User: The target is the purine-binding chemotaxis protein CheW from Bacteroidia.

Target sequence: MEDVQEITLLSFQIQEDTFAVNALKVDHILEVPENITPVPNAPEFIKGIINLHGNIIPVADMRIIMGKEDITSNQDNSIIVINPANNQDSRVGIMVDIVKEVIETKSSELKETVLDGKKGLIESFEGTLLINDEFIHIIDMNNLAEIIEK

Starting nanobody, numbered sequentially along its chain: EVQLVESGGGLVQPGGSLTLSCAASGFTVSHYGMAWYRQAPGKKRELVAYISAFGFIYYMDSVKGRFTISRDNAKNSVYLQMNSLRAEDTAVYYCAKSPGYDYKVSTYIPPYWGQGTLVTVSS

Co-folded model of the target and the binder:
Amino acid sequence: MEDVQEITLLSFQIQEDTFAVNALKVDHILEVPENITPVPNAPEFIKGIINLHGNIIPVADMRIIMGKEDITSNQDNSIIVINPANNQDSRVGIMVDIVKEVIETKSSELKETVLDGKKGLIESFEGTLLINDEFIHIIDMNNLAEIIEK
Amino acid sequence: EVQLVESGGGLVQPGGSLTLSCAASGFTVSHYGMAWYRQAPGKKRELVAYISAFGFIYYMDSVKGRFTISRDNAKNSVYLQMNSLRAEDTAVYYCAKSPGYDYKVSTYIPPYWGQGTLVTVSS
Repeated sequence: MEDVQEITLLSFQIQEDTFAVNALKVDHILEVPENITPVPNAPEFIKGIINLHGNIIPVADMRIIMGKEDITSNQDNSIIVINPANNQDSRVGIMVDIVKEVIETKSSELKETVLDGKKGLIESFEGTLLINDEFIHIIDMNNLAEIIEK
Repeated sequence: EVQLVESGGGLVQPGGSLTLSCAASGFTVSHYGMAWYRQAPGKKRELVAYISAFGFIYYMDSVKGRFTISRDNAKNSVYLQMNSLRAEDTAVYYCAKSPGYDYKVSTYIPPYWGQGTLVTVSS
């Protein structure tokens, strides 16, 4: 038998593009609170911090990380709390426009992600799915963790 | 109103090249995903190439390395460069504004199609 692995993804949108992360790395999904506490001297993509049940979690704006130009407010913004290193102290929130659905698929269904030119800070993706004429780009969690920790 | 007008189809010998063009009006091409589909006689329409608003690119396996999708935002146009053409590439090629979810109004936007341009690869 080939090394075809089952993959569970949480899909979401950043503007018109659909992305996903490994759902096993997702801790919580939250509505953006009215008040996100700013962090002085943080990179532009860090919106600030939030308090999740006594834990301080930084929130990154995925629109900025992906190089989106129009980042005006959207009432439907959500925060996905992820744990890319499987370490509770390394949890981060990513702010996205719309959280969509959980997708179960196989590694054999992944296609190579090709991006024409560099956009934003993301340098790599784990792959791309085509489901019902929708392209879903799977974010490389290691690359994302490196961006946020810098 | 949305309009997509394909051109550049024709008769070409195996191994030859063609460039298909898709002139769009009624919307800004760079704000949406754009695609080329093809339909051979007796077969279902299939996705050949896609470029997202941000430039994510996809090709079907059989055309990788031979076809290139591109966009010219100044001319509001999308292109498909087809090289090393084979008889199996014979089809009507359609430019399409890809379906998608409009995050600003939380609604699905259906695909929009051009009229098609015929490509025939024959010796």

Expert: All structures and binding effects discussed here are computed predictions, not measurements.

User: I'm deciding whether to order the F54E variant. The binder's F54, in CDR2, rests against target K68. Is the variant predicted to bind better or worse than the starting design?

Expert: Worse, so the starting design remains the baseline. The variant has no reliable binding pose, but replacing an aromatic ring with a carboxylate probably costs nonpolar packing.

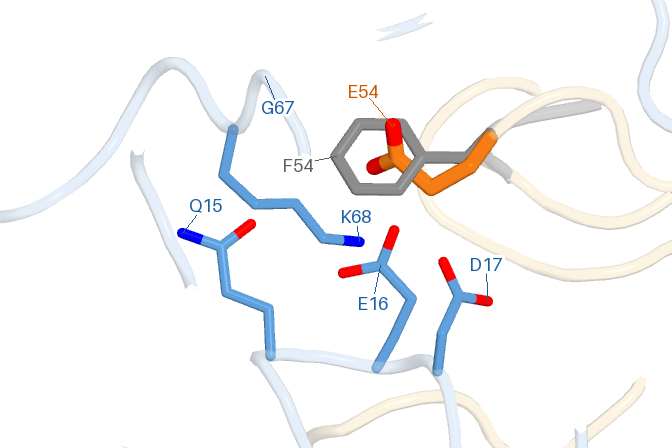
F54E overlaid on the baseline pose, with the old side chain gray, the new one orange, and target residues including E16, D17 and K68 blue. In every panel, a dashed line is a polar contact in that particular model; the text counts only contacts that most of the models share.

User: The binder's I51, in CDR2, has no consistent contact with CheW. How is predicted binding affected by I51Q?

Expert: Positively, and I51Q joins the baseline. Q51 only grazes target D116, which explains little. The polar side chain may help indirectly by changing how CDR2 sits.

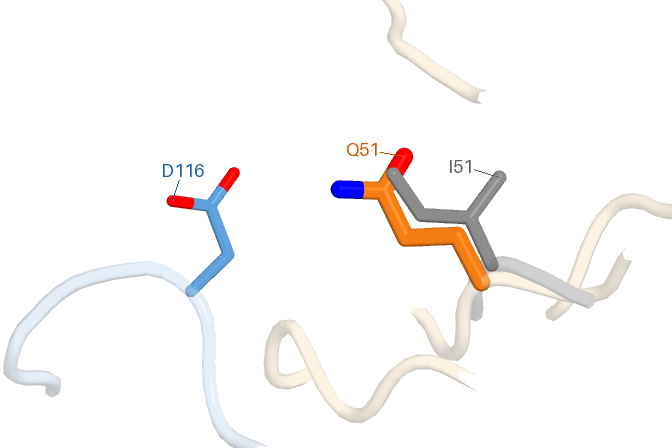
I51Q with target D116.

User: The binder's D102, in CDR3, lies near the similarly negative target E16. Classify the predicted effect of D102N on binding as increased, decreased or unchanged.

Expert: Decreased, so D102 stays. Removing the charge might be expected to ease repulsion, yet no dependable pose emerges. The aspartate may have another role, perhaps in shaping CDR3.

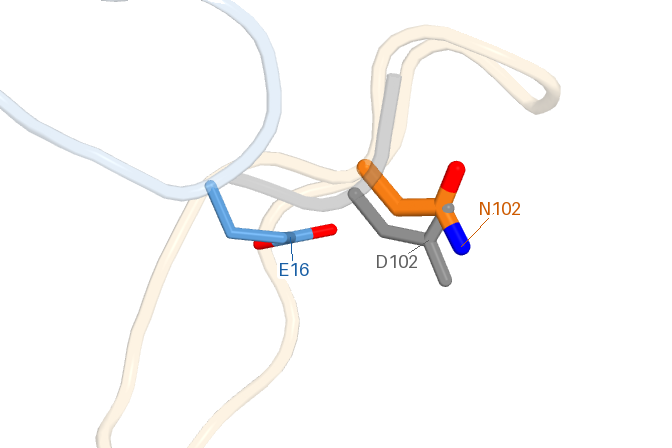
D102N with target E16.

User: In the current baseline, F54 lies against target L115, K119 and F125. Would an F54K variant be expected to lose grip?

Expert: Yes, its predicted grip loosens greatly, and F54 is kept. Its placement is uncertain. With both charges unfavorable here, the likely problem is the loss of a hydrophobic ring.

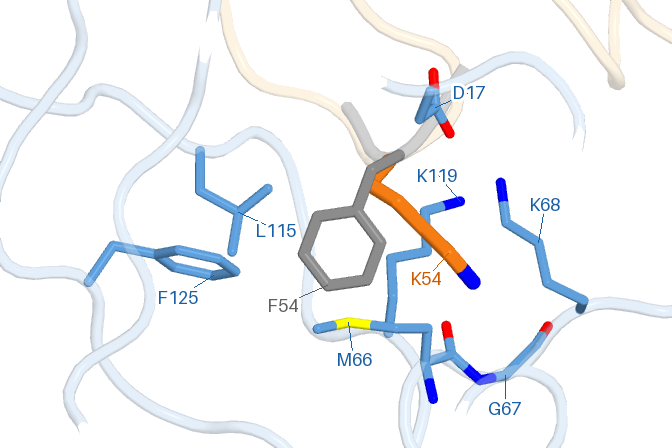
F54K overlaid on the baseline pose, with target K68, L115, K119 and F125.

User: The binder's Y103, in CDR3, touches target Q15, E16 and D70. Relative to the baseline, is Y103F modelled as a tighter or looser binder?

Expert: Much looser, so Y103 remains. There is no trustworthy pose to inspect. The mutation removes only the hydroxyl, which suggests that its hydrogen bonding matters among these polar neighbors.

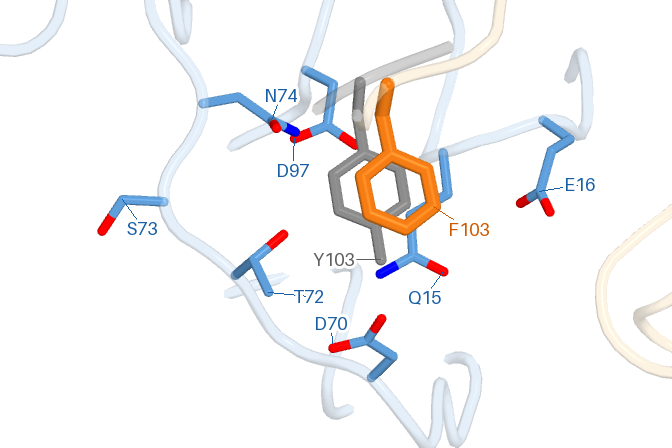
Y103F with target residues including Q15, E16 and D70.

User: The binder's F56, in CDR2, nestles against target T113, L115, F125 and H137. What is the net predicted effect of F56T?

Expert: A large net loss in predicted binding, leaving the baseline as it is. The pose is unresolved, but small, polar threonine probably cannot cover the largely nonpolar patch beneath the ring.

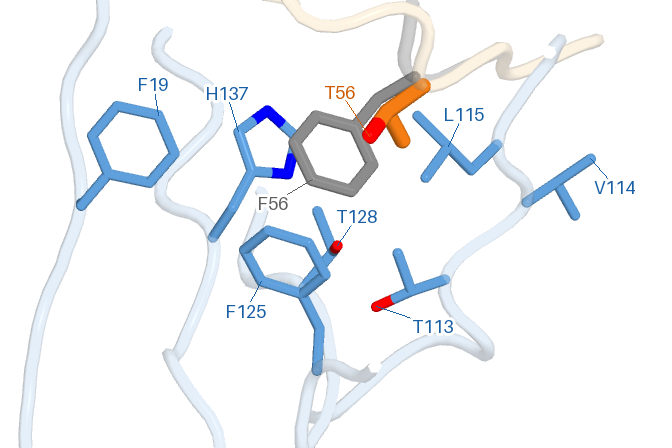
F56T overlaid on the baseline pose, with target T113, L115, F125 and H137.

User: I'm considering D102I, which replaces the CDR3 aspartate near target E16. Should I expect better or worse binding?

Expert: Far worse; predicted binding drops sharply, and D102 stays. No convincing pose is available to explain it. Since both an amide and a hydrophobic side chain fall short, the carboxylate itself may matter.

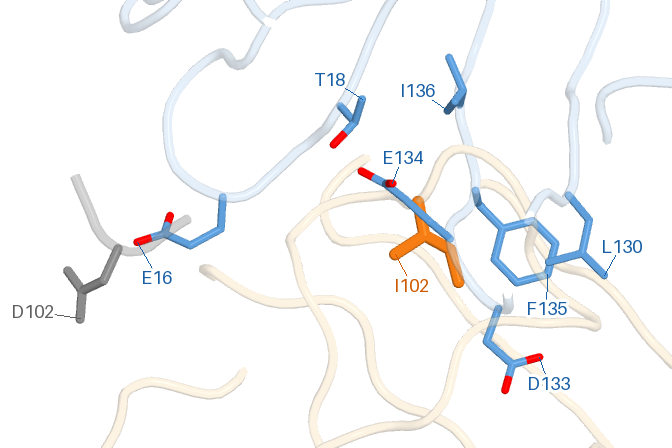
D102I overlaid on the baseline pose, with target residues including E16, T18 and F135.

User: The binder's G55, in CDR2, forms a backbone-to-backbone hydrogen bond with target D116. How does G55K affect modelled binding?

Expert: Very negatively, so G55 is retained. The variant cannot be placed with confidence. Glycine may permit a backbone shape, or a close approach to CheW, that lysine cannot.

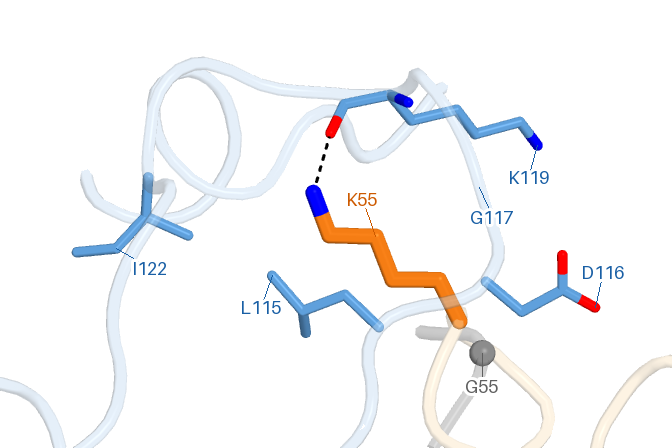
G55K with target L115, D116, G117 and K119.

User: The binder's Y50, in CDR2, leans on target F135. Is predicted binding increased, decreased or unchanged by Y50H?

Expert: Increased, and Y50H enters the baseline alongside I51Q. H50 still meets F135, while binder Y37 gains a hydrogen bond to target D133 and binder Y58 reaches target L130. The smaller ring may let its neighbors settle closer.

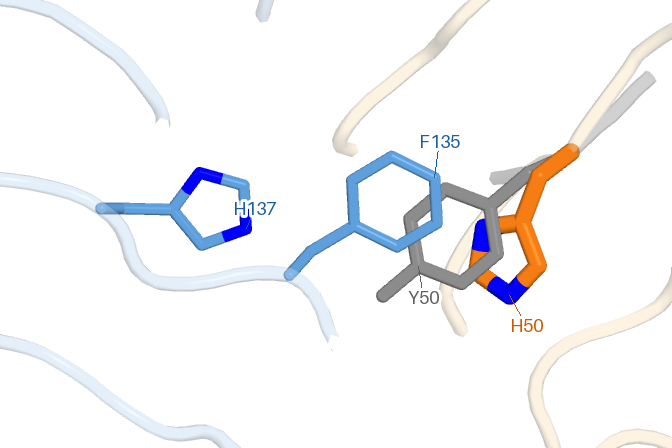
Y50H with target F135 and H137.

User: The binder's S106, in CDR3, makes no lasting contact with the target. Would S106G be expected to loosen the grip?

Expert: No, the predicted grip tightens, and S106G is carried forward. G106 has no stable contact either, but binder Y103 gains packing against target D70. Glycine's flexibility may help the loop position that tyrosine.

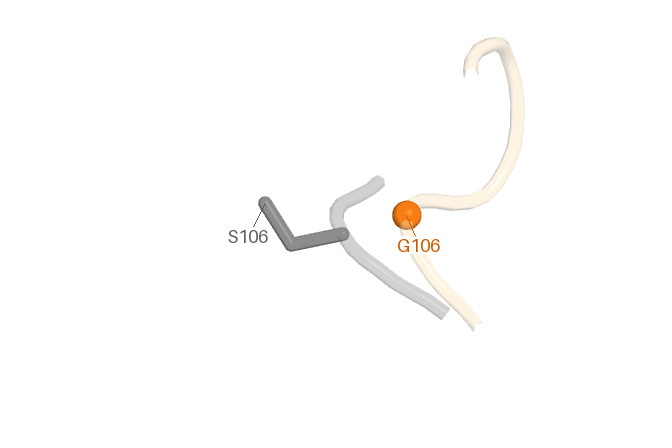
S106G, with no target residue close enough to be drawn.

User: The binder's S52, in CDR2, just brushes target D17. Is S52N predicted to be tighter or looser than the baseline?

Expert: Far looser, so S52 stays. The variant has no reliable pose, and so light a contact does not explain the drop. There may be too little room for asparagine's larger side chain.

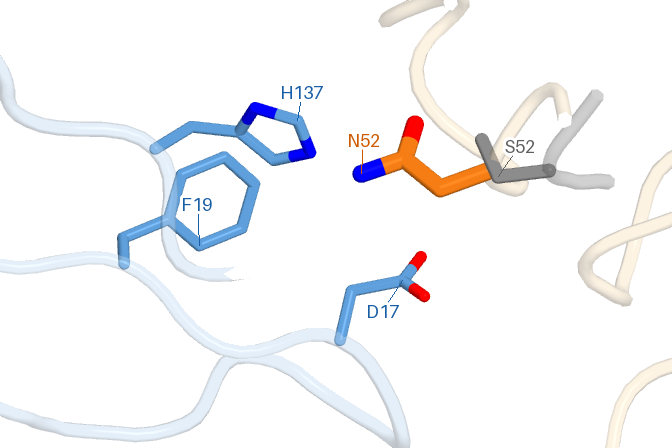
S52N with target D17, F19 and H137.

User: The binder's H50 sits against target F135. What is the net effect of H50Y, which restores tyrosine in the present baseline?

Expert: A net loss in predicted binding, so H50 is kept. Y50 also touches F135, so that contact alone does not separate them. Histidine is favored with or without S106G, possibly because it is more compact.

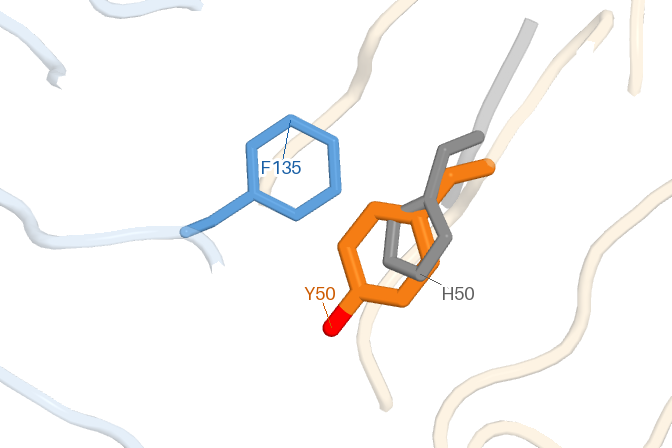
H50Y with target F135.

User: The binder's F56 now contacts target D17, F19, T113, L115, F125 and H137. If I order F56N, should I expect better or worse binding?

Expert: Much worse by prediction, and the baseline keeps F56. No clear pose emerges. Like threonine, asparagine is probably too small and polar to stand in for the ring.

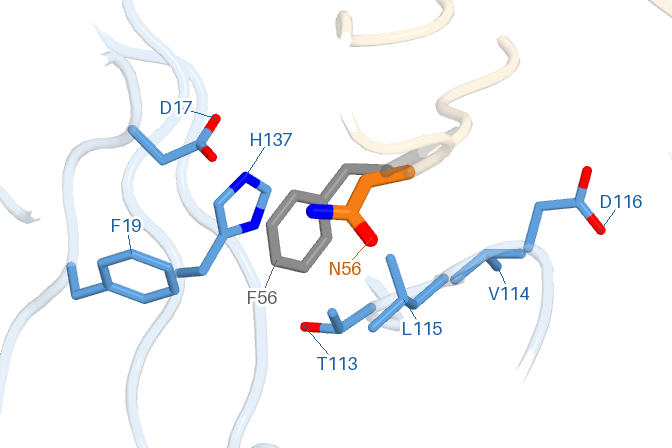
F56N overlaid on the baseline pose, with target F19, T113, L115 and H137.

User: The binder's Y101, in CDR3, rests on target I98. How is computed binding affected by Y101K?

Expert: Very negatively, so Y101 remains. K101 finds no consistent partner, and binder Y103 loses its hydrogen bond to target D70. The ring's contact with I98 may steady this stretch of CDR3 in a way that flexible, charged lysine cannot.

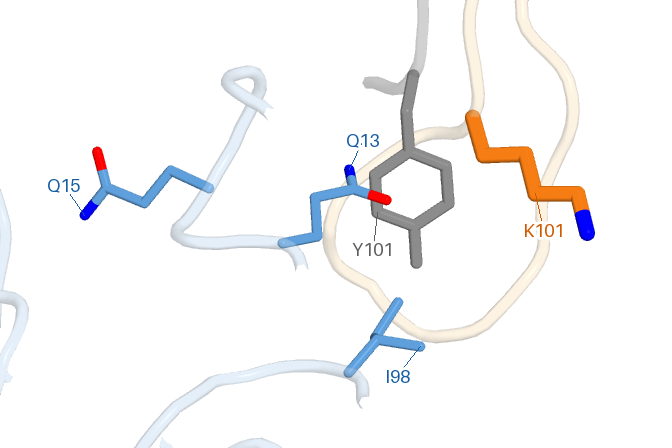
Y101K with target Q13, Q15 and I98.

User: F56L puts leucine in place of the binder ring that spans the target patch around F19, L115 and F125. Would you classify predicted binding as increased, decreased or unchanged?

Expert: Greatly decreased, and F56 stays. L56 keeps target T113, L115, F125 and H137 but misses D17 and F19. Binder F54 gains target F19 while losing K68 and its backbone hydrogen bond to K119, and binder I57 stops packing against target V114. Binder S52 gains packing and a hydrogen bond with target H137. Hydrophobicity alone seems insufficient without the ring's size and flat shape.

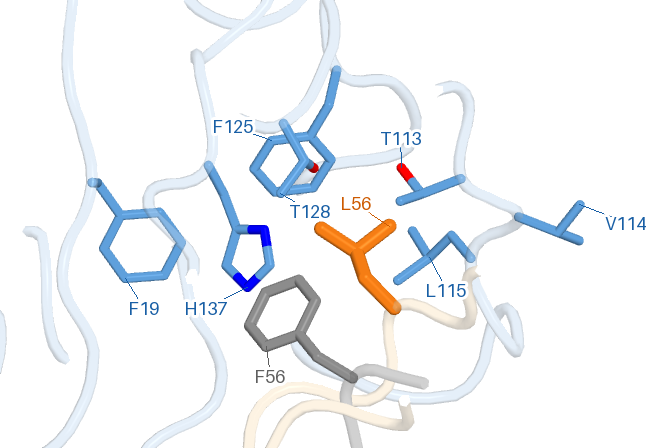
F56L with target F19, T113, L115, F125 and H137.

User: F56P swaps that same ring, on the same patch, for proline. Would this variant be expected to lose grip?

Expert: Yes, its modelled grip loosens greatly, so the baseline is unchanged. P56 reaches only target T113, L115 and H137. Binder F54 loses target K68 and L115, and binder G55 loses its backbone bond to target D116. New hydrogen bonds from binder S52 to target H137 and from binder A53 to target K119 do not compensate. Proline probably underfills the site and also constrains the backbone.

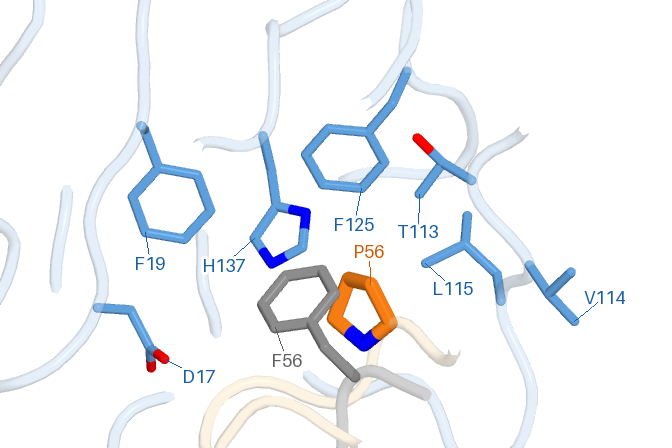
F56P with target F19, T113, L115, F125 and H137.

User: The binder's F54 now touches target M66, K68, L115 and K119, with a backbone hydrogen bond to K119. Is F54L predicted to bind more tightly or more loosely?

Expert: More loosely, so F54 is retained. L54 keeps only K68. Binder A53 gains a backbone hydrogen bond to target K119, but binder F56 and I57 lose packing against target D17 and V114, respectively. Leucine appears to lack the reach of the aromatic ring.

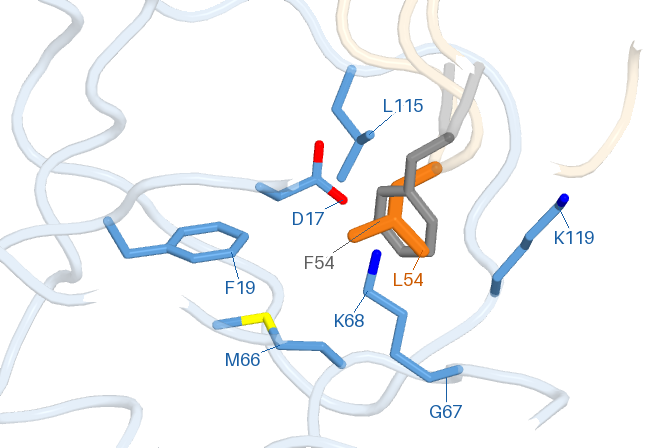
F54L with target M66, K68, L115 and K119.

User: Which design is best overall?

Expert: The baseline carrying Y50H, I51Q and S106G, which is predicted to bind far better than the starting design and has a confidently modelled interface.

Its sequence: EVQLVESGGGLVQPGGSLTLSCAASGFTVSHYGMAWYRQAPGKKRELVAHQSAFGFIYYMDSVKGRFTISRDNAKNSVYLQMNSLRAEDTAVYYCAKSPGYDYKVGTYIPPYWGQGTLVTVSS

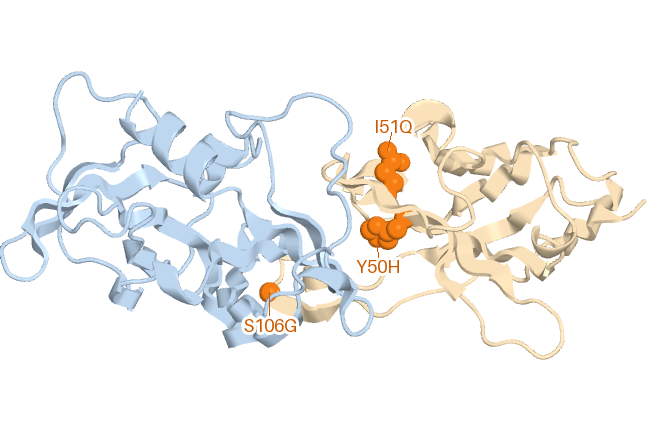
The whole final complex, with the target pale blue, the binder pale orange, and the side chains changed by Y50H, I51Q and S106G as orange spheres.

User: What does this target want from a binder?

Expert: The predictions favor an aromatic CDR2. Binder F56 covers the target patch around F19, L115, F125 and H137, while binder F54 extends across target M66, K68, L115 and K119. Phenylalanine beats every replacement tried at both positions. Binder G55 and I57 pair their backbones with target D116 and V114. Binder L47, H50 and Y58 gather around target F135, with histidine preferred to tyrosine at 50, though no variant tests L47, I57 or Y58.

In CDR3, the predictions favor Y101 against target I98 and Y103, hydroxyl included, hydrogen bonding to target Q15 and D70. They also favor binder Q51 and G106, which probably act through loop shape.

On the binder, they argue against charge or leucine at 54, smaller nonaromatic residues at 56, added bulk at S52 or G55, and lysine at 101. They also disfavor trading D102 for asparagine or isoleucine, even though it lies near a like charge on the target.